The surface we are looking at belongs to acidic phospholipase A2 KBf-grIB, from the krait Bungarus fasciatus. It runs from the target's first helix across a patch of leucine and methionine to neighboring loops, with acidic side chains and tyrosines around it. An 86-residue minibinder covers it with its second and third helices and the loop between them.

Here is the target: DLLQFNEMIECTIPGSFPLLDYMDYGCYCGTGGRGTPVDALDRCCKEHDDCYAQIKENPKCSSLLNVPYVKQYSYTCSEGNLTCSADNDECAAFICNCDRTAALCFAEVPYKRRNFRIDYKSRCQ

And here is the starting binder: ELLELLEFLIRTAEDYRARNGSDKNIEEGIENLYILYSKVKRGAYVSPKRVEIVANFILAYLERKGDYETYERIKRRYEEYLRRRQ

A model of the two together, with the target as the first chain:
């Protein structure tokens, strides 16, 4: 769920505030999801958005529109080792891997303050 | 509308914090709500996706804390908001 995703990011990027730092960045990070990603971090977010979109296509997941926000999964994060549990059902495993991929992606790319809280309507065509 | 939803969420989250204490997650949620509230007040664009994320983050937080009464109040009000937007 979204709280778990937030905690994954905190684990891969200690000291971060993910709901503040990564939920209003570029064209895809907590924003409307349109236009060309503005940088590498925004591409991480677009890939995460696309990953969540695939959940809607999975018949094992698709009882609710907001499943990736609410479905809890099992994961561990210890000393930078972020792992989705083998005990997850297929839907939970898929969501967990979407979130894990994004959390690792965020940790490997530059954060550019100029792309934080951009004017979505003018910049994300 | 969205301003009324944000006022409700802020009041409800702050009431929860006053009763149960603070932690990093509730503070992060409340700060996000105030950022969105400020944007709406000055007429700035607020993505529907951003509203959905913050609302569901707070709901996930309350579910983990076991405050199902507060969870249901927020869920019902958010769903009402969505129905009005069609």
């Amino acid at each position: 769920d979204l709280l778990q995703f937030n905690e994954m990011i905190e684990c891969t990027i200690p000291g971060s505030f993910p709901l503040l730092d990564y939920m209003d960045y570029g064209c895809y990070c907590g924003t409307g999801g349109r236009g060309t990603p503005v940088d590498a971090l925004d591409r991480c977010c677009k890939e995460h958005d696309d990953c969540y979109a695939q959940i809607k296509e999975n018949p094992k997941c698709s009882s609710l529109l907001n499943v990736p926000y609410v479905k809890q999964y099992s994961y561990t994060c210890s000393e930078g080792n972020l792992t989705c549990s083998a005990d997850n059902d297929e839907c939970a495993a898929f969501i967990c891997n979407c979130d894990r991929t994004a959390a690792l992606c965020f940790a490997e790319v530059p954060y550019k303050r100029r792309n934080f809280r951009i004017d979505y309507k003018s910049r994300c065509q | 509308e969205l301003l009324e939803l944000l006022e409700f969420l802020i009041r409800t989250a702050e009431d929860y914090r006053a009763r149960n204490g603070s932690d990093k997650n509730i503070e992060e949620g409340i700060e996000n709500l105030y950022i969105l509230y400020s944007k709406v007040k000055r007429g700035a664009y607020v993505s529907p996706k951003r509203v959905e994320i913050v609302a569901n983050f707070i709901l996930a937080y309350l579910e983990r804390k076991g405050d199902y009464e507060t969870y249901e109040r927020i869920k019902r009000r958010y769903e009402e908001y969505l129905r009005r937007r069609q």

Every structure and every effect on binding that follows is a computational prediction, not a measurement.

At the outset, the binder's Ile53 and Phe57 lie among the target's Leu2, Leu3, Leu19 and Met23. Around them, binder residues Lys24, Lys49 and Arg64 form salt bridges with target Glu10, Asp49 and Glu7 respectively, while binder Lys39 and Arg50 share target Asp24.

We begin with Arg64Tyr, and the modelled interaction gets far weaker. The arginine, in the binder's third helix, rests against target Leu3 and pairs with Glu7. With tyrosine, the binder can no longer be placed reliably, so losing the charge pair is only a plausible explanation. We keep the arginine.

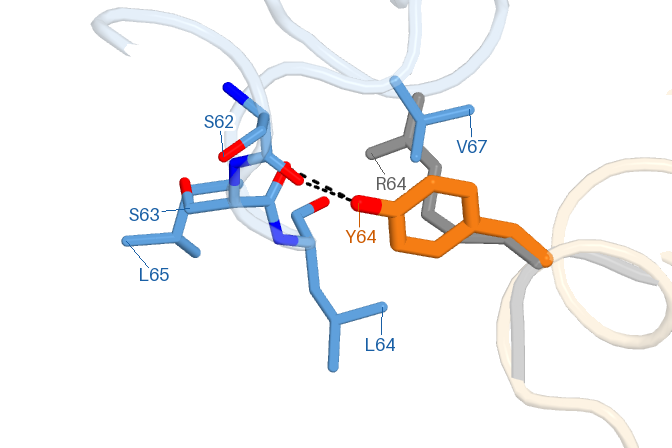
Arg64Tyr, with the old binder laid onto the new pose, shows the old side chain in gray, the new one in orange, and target Ser62, Ser63, Leu64, Leu65 and Val67 in blue. Throughout, dashed lines are the polar contacts of just the one model drawn; some don't hold up in repeat predictions, and the text doesn't count them.

With Ile53Thr, in the same helix, computed binding goes down sharply. Threonine still touches target Leu2 and Met23, but it is smaller and more polar than isoleucine and probably covers them less well. Elsewhere, binder Lys24 and Glu28 lose hydrogen bonds to target Ser16 and Asn6. Isoleucine stays.

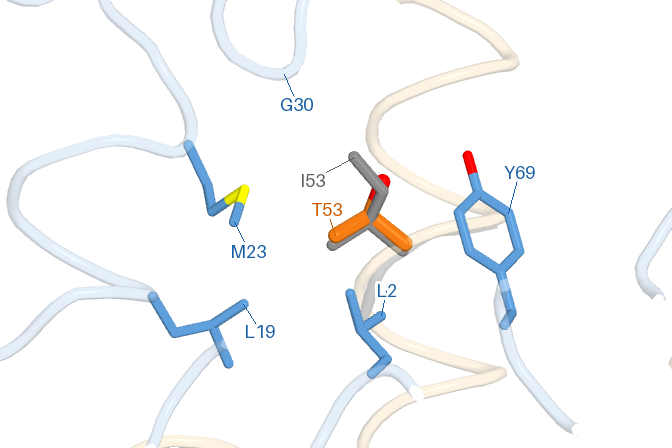
Ile53Thr is shown among target Leu2, Leu19, Met23, Gly30 and Tyr69.

One turn along, we have Asn56His, and the modelled interface improves. Both side chains lie against target Tyr69, so the contacts alone don't explain the gain, though a flat ring may suit that tyrosine better than a small amide does. This mutant becomes the best design so far.

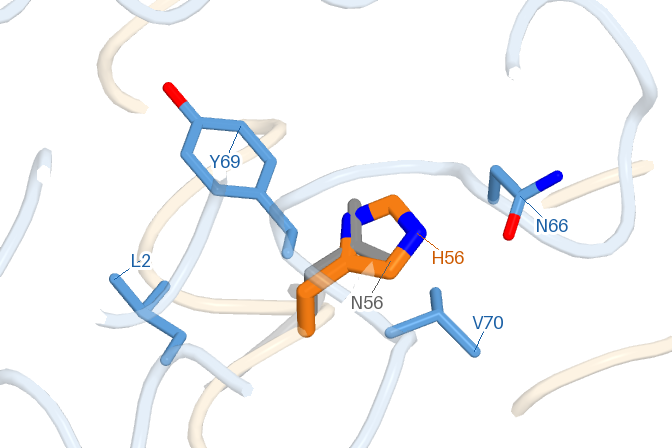
Asn56His appears beside target Leu2, Asn66, Tyr69 and Val70.

Now take Glu28Phe, in the second helix: the modelled interface deteriorates badly. Glutamate hydrogen-bonds to target Asn6 and the backbone of Leu19, while touching Phe17, Leu19 and Leu20. Phenylalanine keeps only the nonpolar contacts with the leucines. This spot seems to need a polar tip, even with the like charge of target Glu10 nearby, and the swap is dropped.

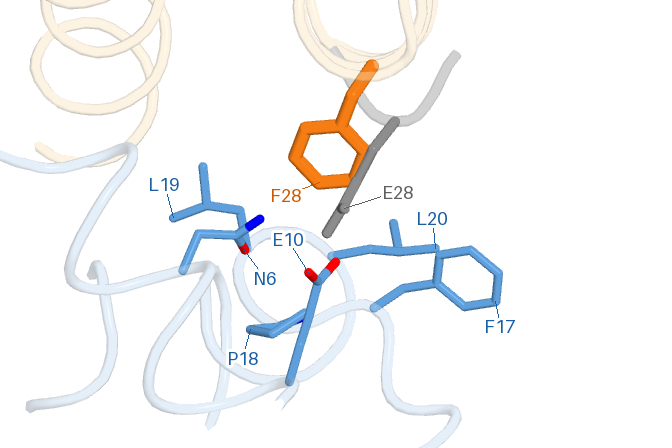
Glu28Phe is drawn with target Asn6, Glu10, Phe17, Leu19 and Leu20.

The double mutant Arg50Lys + His56Tyr makes the modelled interaction slightly stronger. Early in the third helix, lysine keeps arginine's contact and backbone hydrogen bond with target Met23, and adds a bond to the Leu19 backbone. Tyrosine extends beyond target Tyr69 to touch Val70 and hydrogen-bond with Asn66. Meanwhile, binder Glu28 loses its bond to target Asn6. We can't credit either swap alone, and both go forward.

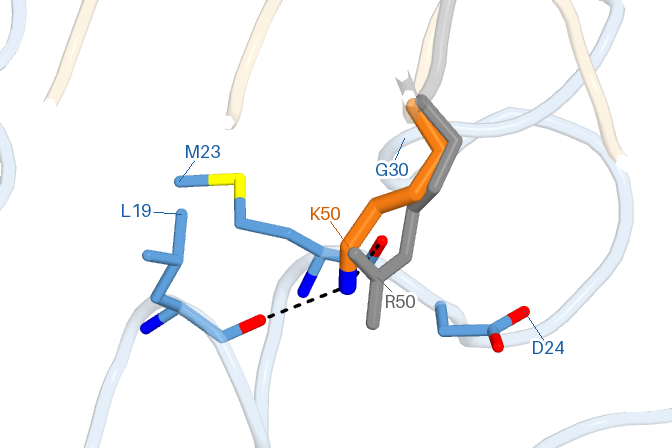
Arg50Lys is shown with target Leu19, Met23, Asp24 and Gly30.

For Asn32Phe + Ser47Phe, computed binding stays about level. In the second helix, the new ring reaches target Leu20 and Met23 as well as Leu19. In the binder's loop, where serine only grazes the target, phenylalanine meets Thr31, Gly32 and Tyr120. But binder Tyr45 loses touch with target Tyr120 and Lys121, which may cancel the gains. Neither swap is kept.

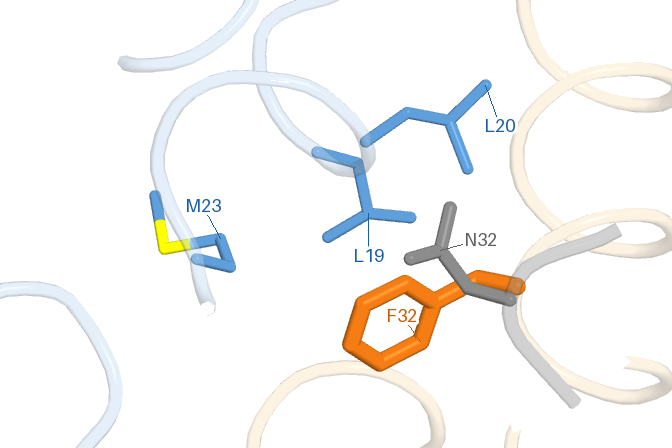
Asn32Phe faces target Leu19, Leu20 and Met23.

Lys49Arg + Lys50Gln leaves the modelled interface about as good as before. Arginine remains against target Gly30 and Thr31 but lacks lysine's salt bridge to Asp49. Glutamine trades hydrogen bonds with the target's Leu19 and Met23 backbone for one to its Asp24. Contacts regained along the binder's second helix may compensate, and the best design so far stands.

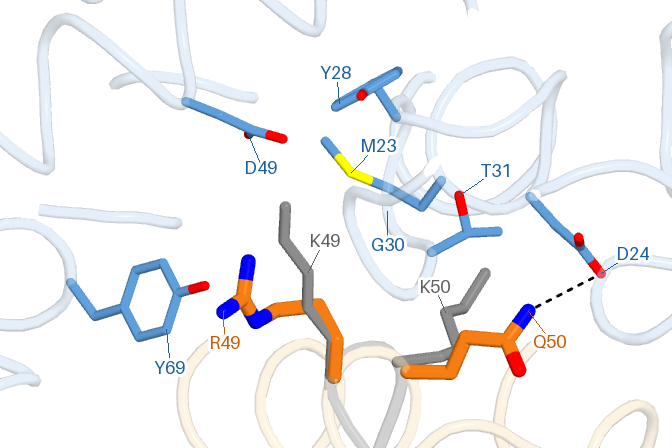
Lys49Arg + Lys50Gln is drawn with target residues including Met23, Asp24, Gly30, Thr31 and Asp49.

Next comes Ile53Thr + Arg64Asn, and the modelled interaction gets much weaker. Threonine keeps target Met23 but loses Leu2 and Gly30. Asparagine still touches target Leu3, without the salt bridge to Glu7. Since the threonine is already very costly by itself, we can't tell how much harm the asparagine adds. Both are discarded.

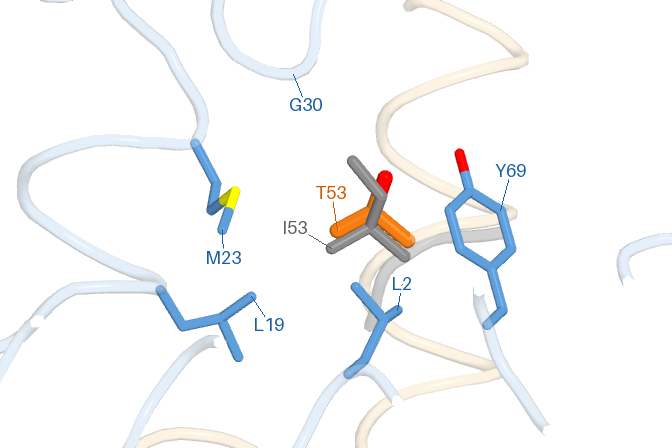
The Ile53Thr swap of this pair sits among target Leu2, Leu19, Met23, Gly30 and Tyr69.

With Ala60Trp + Arg64Thr, computed binding goes down steeply. Beforehand, the third helix sets alanine against target Asp1 and arginine against Leu3 and Glu7. Afterward, the binder's position is too uncertain for us to read contacts. Crowding by tryptophan, the missing charge, or both could be responsible, and we keep neither swap.

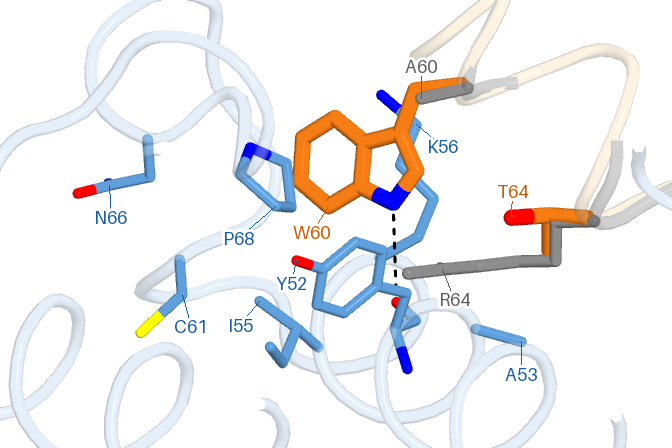
Ala60Trp + Arg64Thr, with the old binder laid onto the new pose, appears with target residues including Tyr52, Ile55, Lys56 and Asn66.

Back in the second helix, Asn25Leu makes the modelled interaction weaker. Either residue touches target Leu3, so you might expect leucine to suit it. Binder Ile53 does lose target Leu2, but other contacts appear, and the cause remains unclear. Asparagine stays.

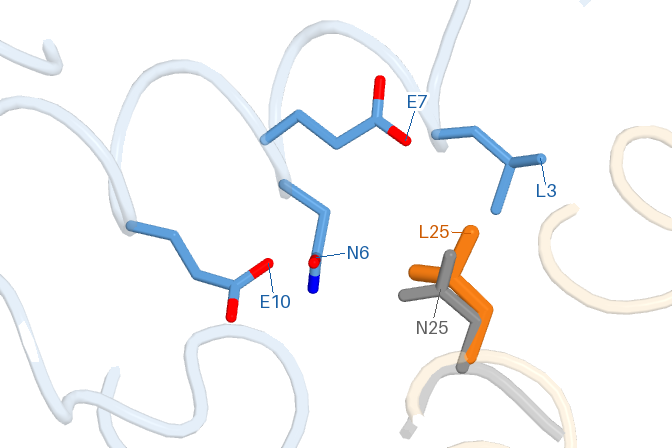
Asn25Leu lies beside target Leu3, Asn6, Glu7 and Glu10.

When we come to Ser47His + Lys50Gln, computed binding goes up. Where serine hardly reaches the target, histidine settles against Thr31 and Tyr120 and hydrogen-bonds to the Gly32 backbone. Glutamine gives up lysine's backbone bonds, instead bonding to target Asp24 and touching Thr31. A polar ring plausibly suits the exposed backbone of this target loop, but neither swap is tested alone. Both join the best design so far.

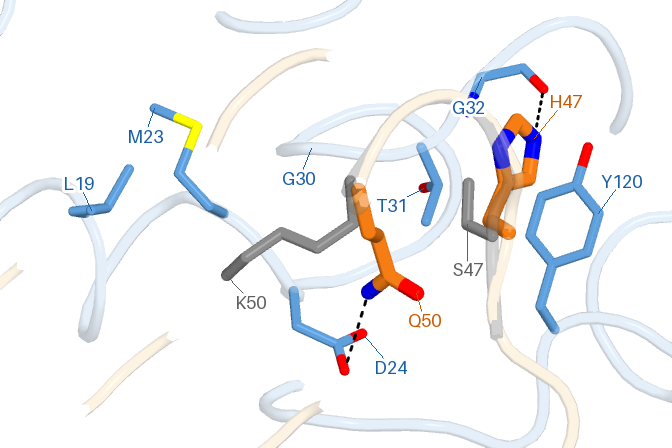
Ser47His + Lys50Gln is shown with target residues including Met23, Asp24, Thr31, Gly32 and Tyr120.

In the mutant Asn32Met + Lys39Arg, the modelled interaction is essentially unchanged. Methionine exchanges a hydrogen bond to the target's Leu19 backbone for contact with Leu20. Arginine, farther along the second helix, preserves the salt bridge to target Asp24 but brings its charge near target Arg117. These look like even trades, and neither is adopted.

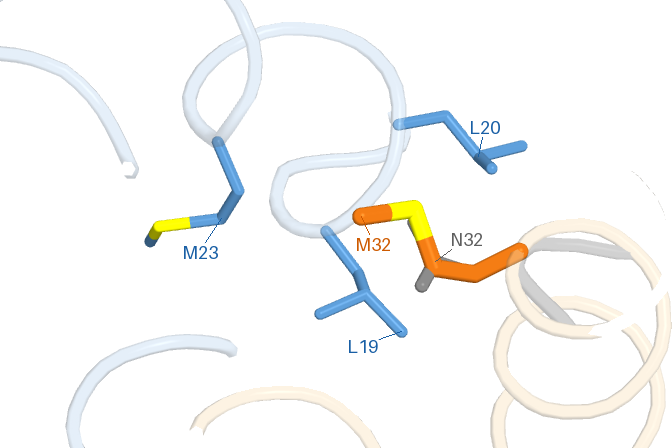
The Asn32Met swap of this pair is drawn with target Leu19, Leu20 and Met23.

Consider Glu52Met + Ile53Trp, where computed binding holds roughly steady. Methionine stays against target Tyr69 but loses glutamate's hydrogen bond to it. Tryptophan keeps target Leu2 and Met23, leaves Gly30 and reaches Phe5. So the third helix apparently has room for a larger hydrophobic group here, although one swap could mask the other. We carry neither forward.

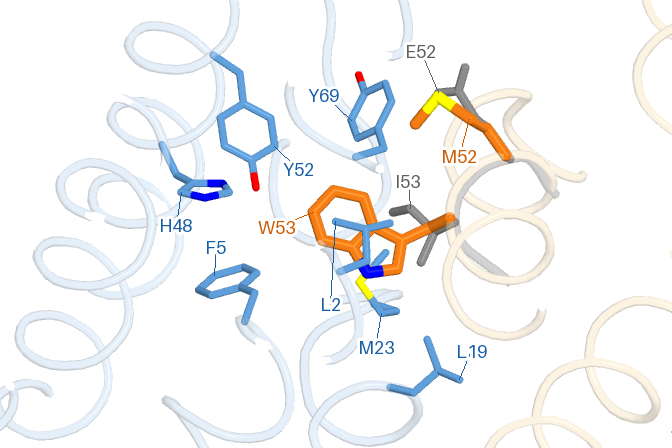
Glu52Met + Ile53Trp appears with target residues including Leu2, Phe5, Met23 and Tyr69.

With Glu28Gln + Tyr56His, the modelled interface fares about the same. Glutamine retains the hydrogen bonds to target Asn6 and the Leu19 backbone, and replaces the like-charge encounter with Glu10 by another hydrogen bond. Histidine gives up tyrosine's bond to target Asn66 and its contact with Val70. A gain may offset a loss, or both may matter little, and the best design so far remains.

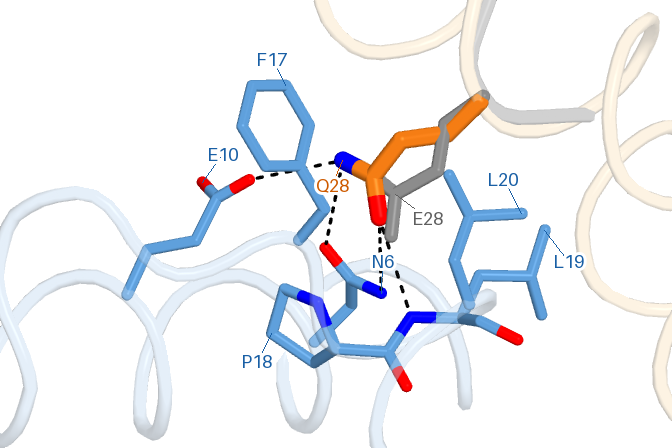
Glu28Gln is shown with target Asn6, Glu10, Phe17, Leu19 and Leu20.

Asn32Met on its own makes little difference to computed binding. Methionine keeps asparagine's contact with target Leu19 without the backbone hydrogen bond, which suggests that this bond is dispensable. The swap isn't retained.

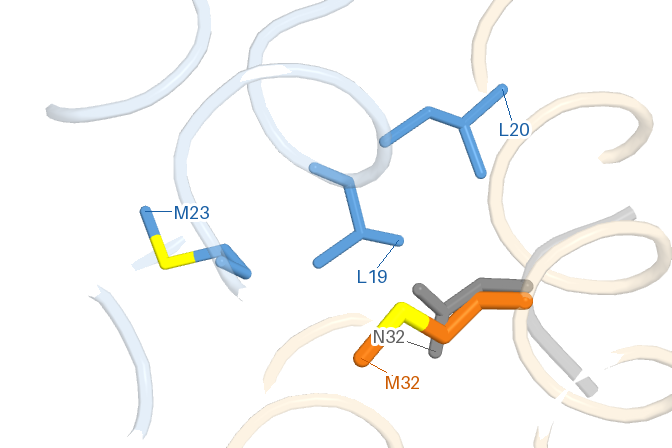
Asn32Met alone faces target Leu19, Leu20 and Met23.

The best design overall therefore carries Ser47His + Arg50Gln + Asn56Tyr. Its modelled interaction is far stronger than that of the starting binder, and its interface is predicted with confidence.

Here is its sequence: ELLELLEFLIRTAEDYRARNGSDKNIEEGIENLYILYSKVKRGAYVHPKQVEIVAYFILAYLERKGDYETYERIKRRYEEYLRRRQ

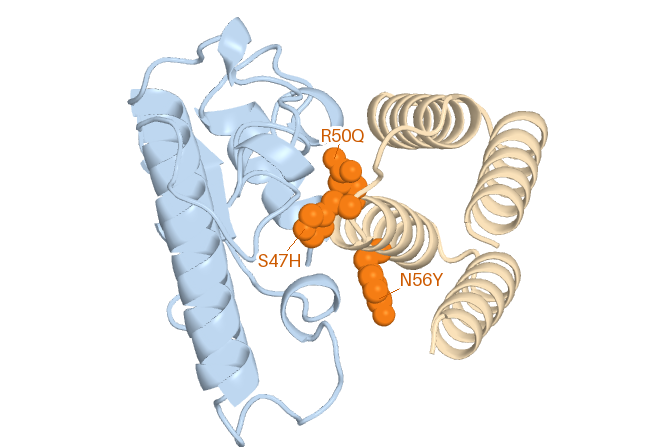
The whole final complex shows the target in pale blue and the binder in pale orange, with the side chains that differ from the start as orange spheres.

So what does this target want from a binder? The predictions favor a hydrophobic center over its Leu2, Leu3, Leu19 and Met23, supplied by a sizeable nonpolar side chain at binder position 53 and by Phe57, which is never varied here. They favor a hydrogen-bonding glutamate, or perhaps glutamine, at binder position 28, and an arginine at 64 facing target Glu7.

The predicted gains come from a histidine or tyrosine ring at binder position 56, against target Tyr69, and from binder His47 and Gln50 together, which engage target Thr31, Gly32 and Asp24. Binder position 32 accepts larger nonpolar residues without evident benefit. What the predictions argue against in the binder is threonine at 53, phenylalanine at 28, leucine at 25, and giving up the arginine at 64.